# An antibody Fv against a Limosilactobacillus DUF1659 protein

The target is a DUF1659 domain-containing protein from Limosilactobacillus, possibly just one domain of it. The site is a set of strands and adjoining loops, rich in basic and polar side chains.

Target sequence: MVRQFKSGKIQLTMVSEAHPKGIKRTFNNVIADVEEEQITTLGHAIEALSGEQFSGANIINNDQVTFA

Starting Fv: VH: QVQLVQSGAEVKKPGASVKVSCKASGYTFTDHIMHWVRQAPGQGLEWMGTIEAGNGNTNYAQKFQGRVSMTRDTSTSTVYMELSSLRYEDTAVYYCARQMNILIAPGLSQEIDALDYWGQGTLVTVSS VL: QSVLTQPASVSGSPGQSITISCTGTSSEIEDLSFVSWYQQHPGKAPKLMIYEDNKRPSGVSSRFSGSKSGNTASLTISGLQAEDEADYYCFSKLDDTTYVFGGGTKLTVL

In silico complex, binder last:
């Protein structure tokens, strides 16, 4: 079995008066093995620019698996 | 200039399959999600599914699960939609449409839940 | 049946403003996600008019505006012109992987 990272995404959940349950802002072409500090830095940057409140994130990895 | 050019009209019999192509140009093909949308005569738009051009991942509307297959060829910047076990009610114009994104930094983009460029449509007629 | 409900038709006179609504139709549906709006003339592919509830892409007239409150999104066309006669569709995410169009609204300019 060979597992190979192909792509990654981060979905930030952003809360506001317009979206009190949160909406997701999705960022493509994210590196493998994203760390907590990188996620929170991105979340707080979006918070500062948009006025929304960063409340969480999902990390989505797409790995290709092949069998010899 | 972004352009999506689809294959020509098709006439099929019930029970057959159809494969529609959509060739993309004017942008980085692998950075975007492609949607397929159909419109039966006199009817509204119906979302069928997506394919991520970069990795080949697909998501299909439940209605089409088991009958639809979406693929892509990155060497030709082309996506394909195949619909099998055709019925009379599958007669429709089939569109490919590109999902909008906004470049944030080199190699990083934000997905926008909107379809900014559309193909010209492909009429598929199912008749006996 | 679409989970996004639009009126089947609306009409207005040249120069008037009209509003087309798009409403999530189930109390079980969470707050409506970002909505986009599409204009379609007969025999043509749809054209994106509004994205993220209220933003206009380049080349779209400022006569078109969007808004959203709760589970209802609205497209407003001011200064109605004959060329605005078309079908209009809203589009939104149903969940993380699926999308849906509203049933469509035929706009007639009288």

All structures and binding outcomes here come from computation, not experiment. Numbering runs sequentially along each chain; binder residues are marked VH or VL, and unmarked residues are the target's. Each mutant is built on and compared with the template, the best design so far.

At the start, CDR-H3 makes backbone hydrogen bonds with T26 and N28 and rests against F27. VH E52 and VH E111 form salt bridges with K9, VL D96 with K24, and VL E52 with R25.

## The K21 loop and the strands around F27 and K9

VL D31E, in CDR-L1, leaves predicted binding unchanged. The aspartate lies against K21, whereas the longer glutamate only brushes H19, P20, K21 and G22. The extra reach finds no salt bridge, and the starting design remains the template.

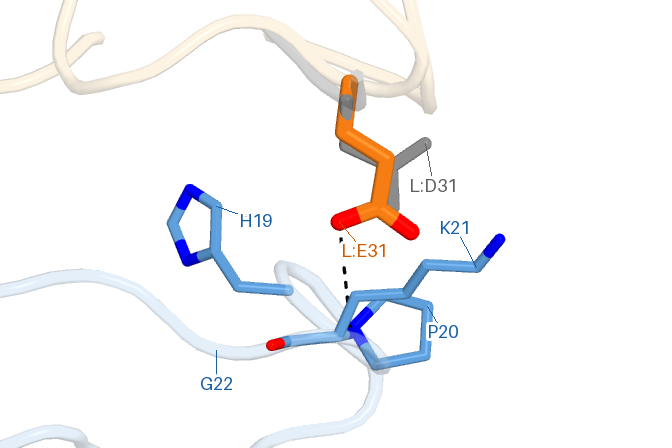
VL D31E beside target H19, P20, K21 and G22, with the old side chain gray, the new one orange and target residues blue. In every panel, a dashed line is a polar contact in that particular model; the text counts only contacts that most of the models share.

VH I104L, in CDR-H3, is predicted to be neutral. Both isomers pack against F27, suggesting that the ring accepts either aliphatic shape. Isoleucine stays.

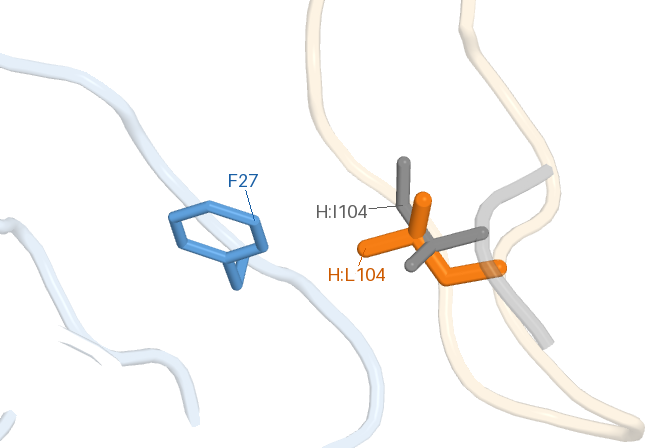
VH I104L beside target F27.

VH E52V, in CDR-H2, is predicted to destabilize the complex. Valine cannot replace the glutamate's salt bridge with K9, which is the likely cost, although the mutant cannot be placed reliably enough to read its contacts. The template keeps glutamate.

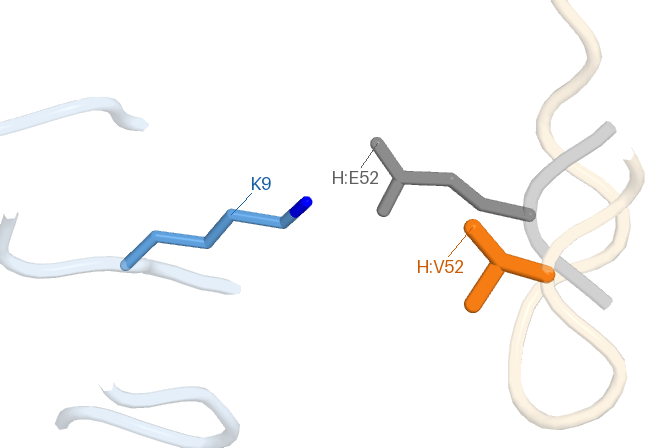
VH E52V with target K9.

With VH I33H in CDR-H1 and VH N57L in CDR-H2, predicted binding is unchanged. Histidine grazes K9, as isoleucine does, and also N28. Leucine turns a glancing contact with N62 into real packing, but the pair brings no net benefit and is dropped.

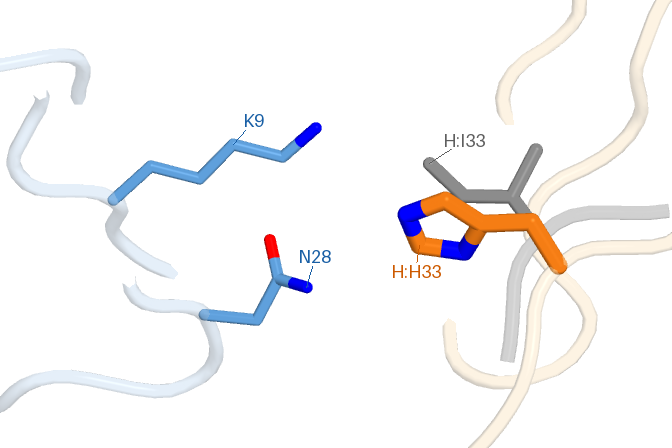
VH I33H near target K9 and N28.

Combining VH N57V with VH S109T, in CDR-H3, also makes no appreciable predicted difference. Valine skims N62 much as asparagine does, and threonine keeps serine's backbone pairing with N28. New contacts elsewhere, from VH G107 to N29 and VL E30 to K21, do not tip the balance, and neither replacement is kept.

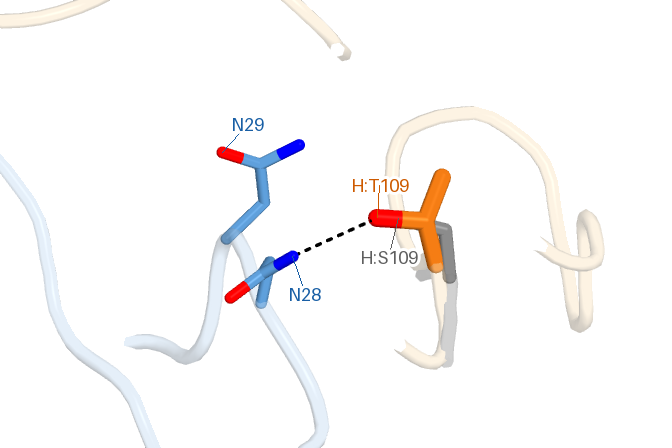
VH S109T alongside target N28 and N29.

VL L32H, in CDR-L1, leaves the predicted stability of the complex about the same. Leucine has no persistent target contact, while histidine hydrogen-bonds to the G22 backbone, and VL D53 gains a bond to H19. Such bonds may only repay the cost of displacing water. The template stands.

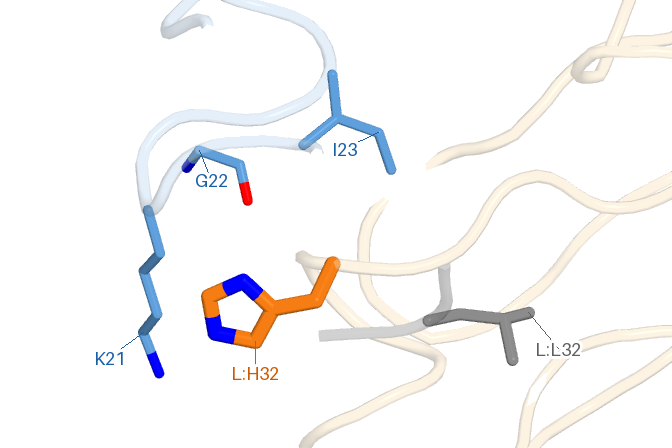
VL L32H near target K21, G22 and I23, with the old binder superposed on the new pose.

## K9 and the stretch from T26 to V30

VH E111G, in CDR-H3, reduces predicted binding. The glutamate forms a salt bridge with K9, packs against T26 and N28, and hydrogen-bonds to N28. Glycine retains only the backbone pairing with T26. The lost side-chain contacts probably explain the result, perhaps along with a more flexible loop, and the replacement is discarded.

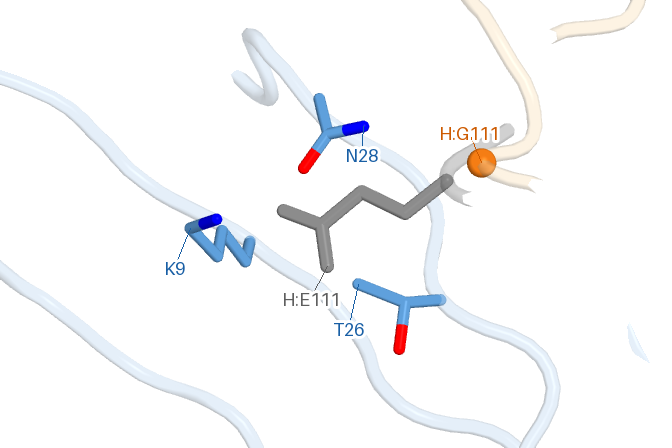
VH E111G with target K9, T26 and N28.

Together, VH I33E and VH E52Q are predicted to destabilize the complex. In the template, the isoleucine lightly touches K9 and the glutamate pairs with its charge; the mutant yields no trustworthy pose. Both mutants that remove VH E52 fare worse, which suggests that its charge matters and that an acid at VH 33 is no substitute. The two effects cannot be separated here, and both replacements are dropped.

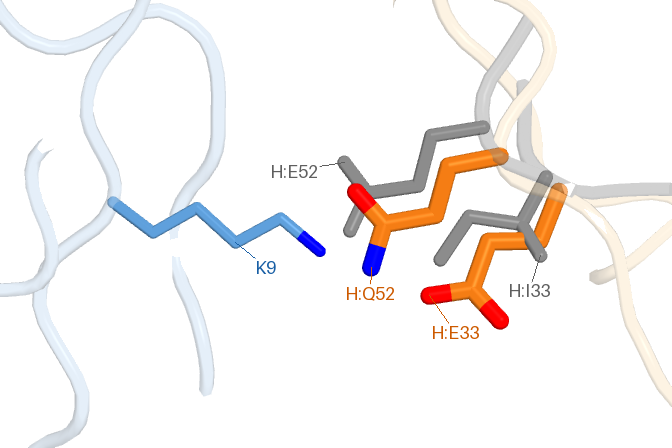
VH I33E and VH E52Q around target K9.

For VH Q110N, in CDR-H3, predicted binding is unchanged. The shorter amide still lies against F27 and adds a hydrogen bond to the T26 backbone. Either neutral amide seems to serve, so glutamine remains.

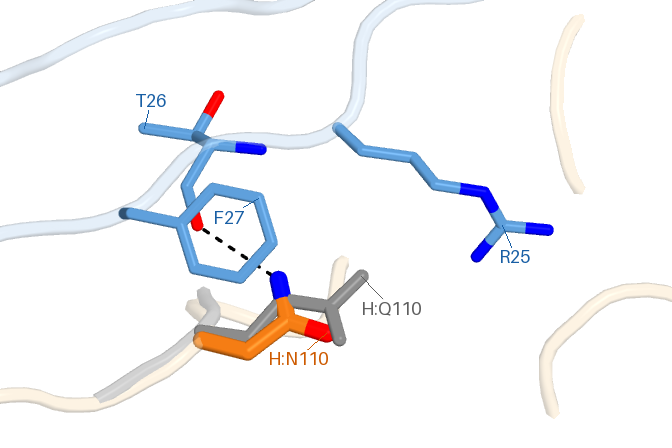
VH Q110N beside target R25, T26 and F27.

VH L108M, in the same loop, is predicted to stabilize the complex. Its own contacts hardly explain this: leucine grazes F27, N28 and V30, and methionine grazes N28, N29 and V30. Nearby, however, the backbones of VH G107 and VH S109 gain hydrogen bonds to N29 and N28, respectively. VL D53 also gains one to H19, while VH E111 loses its bond to N28. The unbranched methionine may let the loop settle better along the strand. This mutant becomes the template.

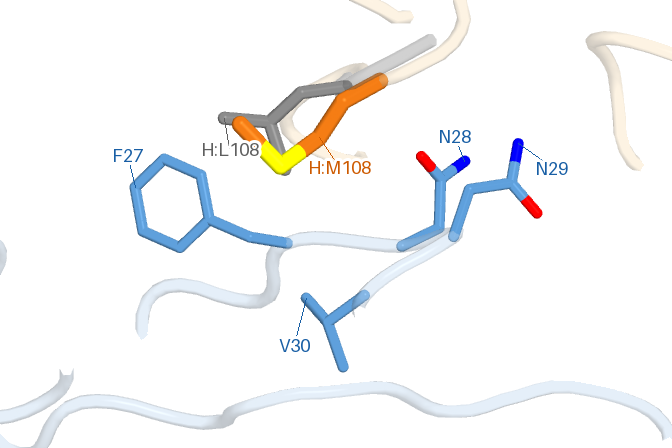
VH L108M near target F27, N28, N29 and V30.

## From H19 through K24 and R25 to N29

With VH G107R in CDR-H3 and VL F34W in CDR-L1, predicted binding is improved. Arginine simply preserves glycine's backbone bond to N29. Tryptophan covers H19, I23 and R25 as phenylalanine does, and adds a hydrogen bond to the K24 backbone, which its indole NH makes possible. That is a plausible source of the gain, but neither replacement is tested alone. Both enter the template.

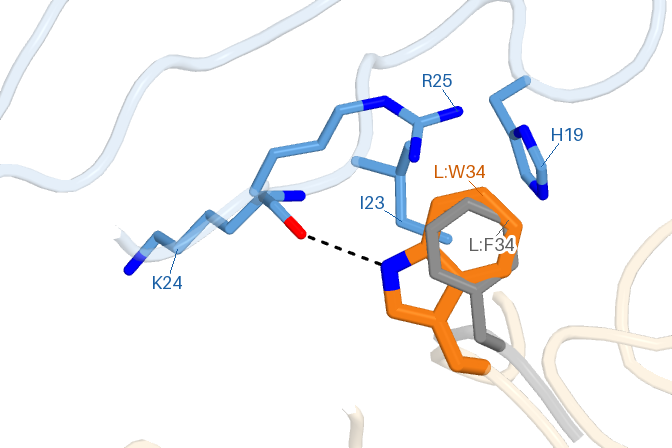
VL F34W among target H19, I23, K24 and R25.

VH S109T paired with VL D96E, in CDR-L3, is predicted to destabilize the complex greatly. Threonine keeps the backbone pairing with N28 but loses a second bond to it. The glutamate retains the K24 salt bridge and reaches Q11 with a hydrogen bond, while the bridge between VL E52 and R25 disappears. Since VH S109T is tolerated in the earlier pair, the longer acid may be shifting VL, but the template differs now and the blame is uncertain. Neither is kept.

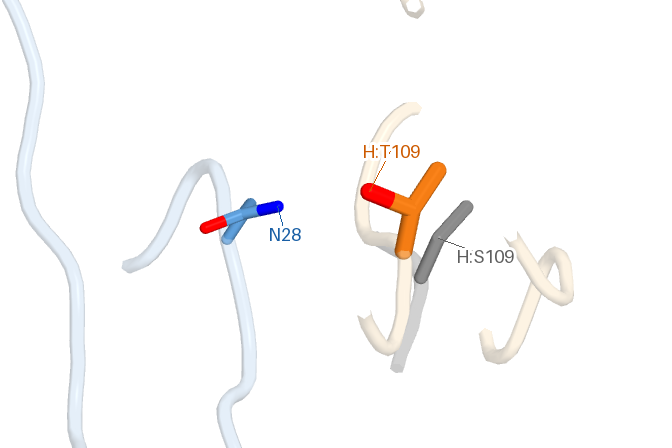
VH S109T beside target N28.

VH S109R leaves predicted binding unchanged. Arginine preserves both of serine's backbone bonds to N28, as expected if this position works mainly through its main chain. The template keeps serine.

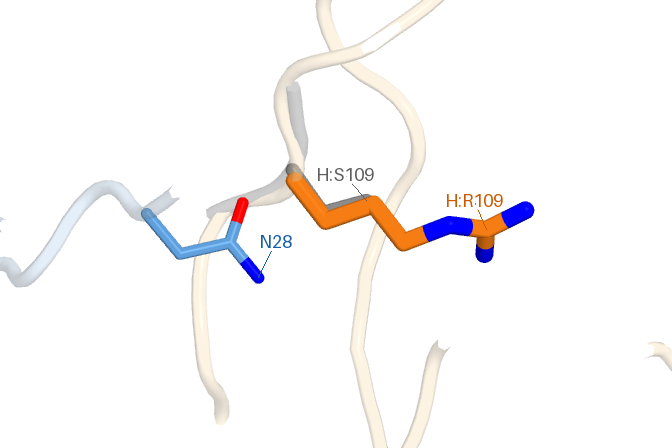
VH S109R beside target N28.

VL D53A, in CDR-L2, sharply reduces predicted binding. The aspartate only brushes H19 in this template, though it hydrogen-bonds there in some other models, and alanine makes no lasting contact. VL W34 also loses its bond to the K24 backbone. The aspartate may help position this part of VL, but its direct contact does not account for so large a loss. Aspartate stays.

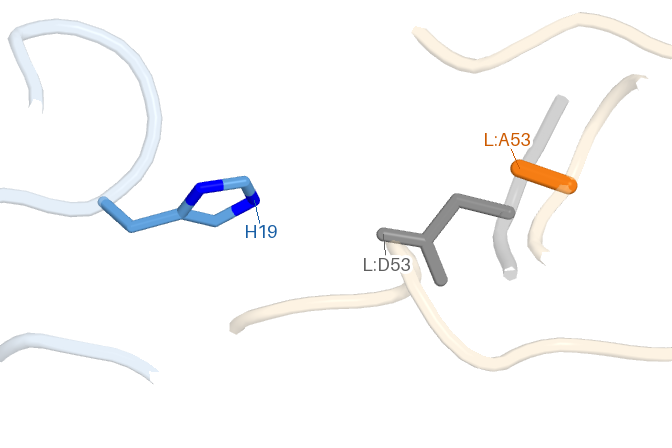
VL D53A near target H19.

VH Q110E is predicted to stabilize the complex. Glutamate keeps glutamine's packing against F27 and adds both packing and a salt bridge with R25. The two side chains are nearly the same size, and asparagine here is neutral on an earlier template, so charge is the likely reason. The replacement is carried forward.

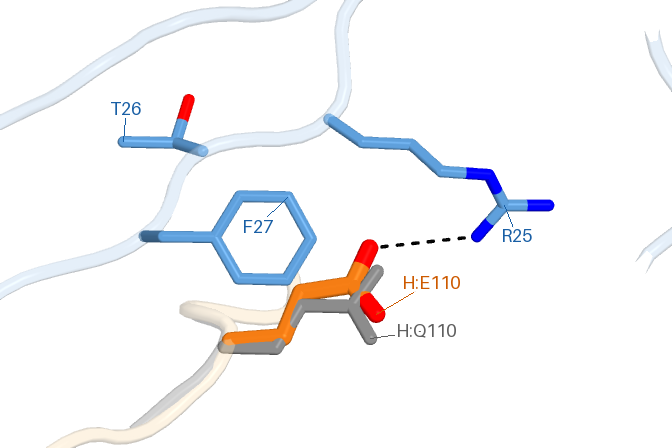
VH Q110E beside target R25, T26 and F27.

## The whole interface

The best design carries VH G107R, VH L108M, VH Q110E and VL F34W. Its predicted binding is much improved over the start, and its interface is modelled with confidence.

Final Fv: VH: QVQLVQSGAEVKKPGASVKVSCKASGYTFTDHIMHWVRQAPGQGLEWMGTIEAGNGNTNYAQKFQGRVSMTRDTSTSTVYMELSSLRYEDTAVYYCARQMNILIAPRMSEEIDALDYWGQGTLVTVSS VL: QSVLTQPASVSGSPGQSITISCTGTSSEIEDLSWVSWYQQHPGKAPKLMIYEDNKRPSGVSSRFSGSKSGNTASLTISGLQAEDEADYYCFSKLDDTTYVFGGGTKLTVL

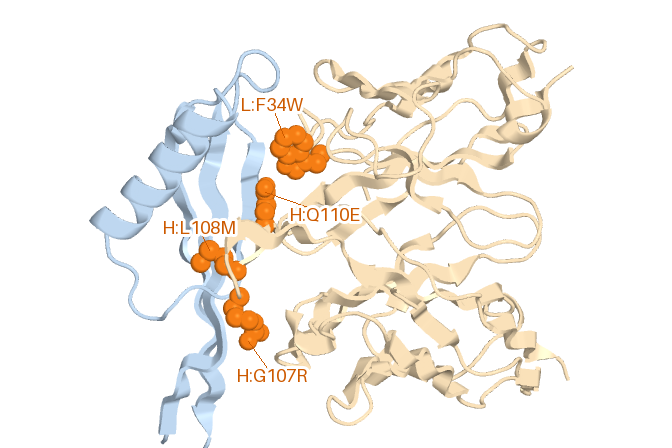
The final complex, with the target pale blue, the binder pale orange and side chains that differ from the start as orange spheres.

The predictions favor acids placed precisely against the target's basic residues: VH E52 and VH E111 at K9, VH E110 and VL E52 at R25, and VL D96 at K24, with VL D53 beside H19. They also favor a CDR-H3 backbone bonded to T26, N28 and N29, with methionine at VH 108 and either isoleucine or leucine at VH 104 against F27. VH 109 accepts serine or arginine. An aromatic ring at VL 34 covers H19, I23 and R25, with tryptophan favored at least in combination with VH R107.

The changes to avoid are removing the acids at VH 52, VH 111 or VL 53, and combining VL D96E with VH S109T. Extra hydrogen bonds or packing at the margins, near G22 and N62, bring no predicted gain in the mutants tried.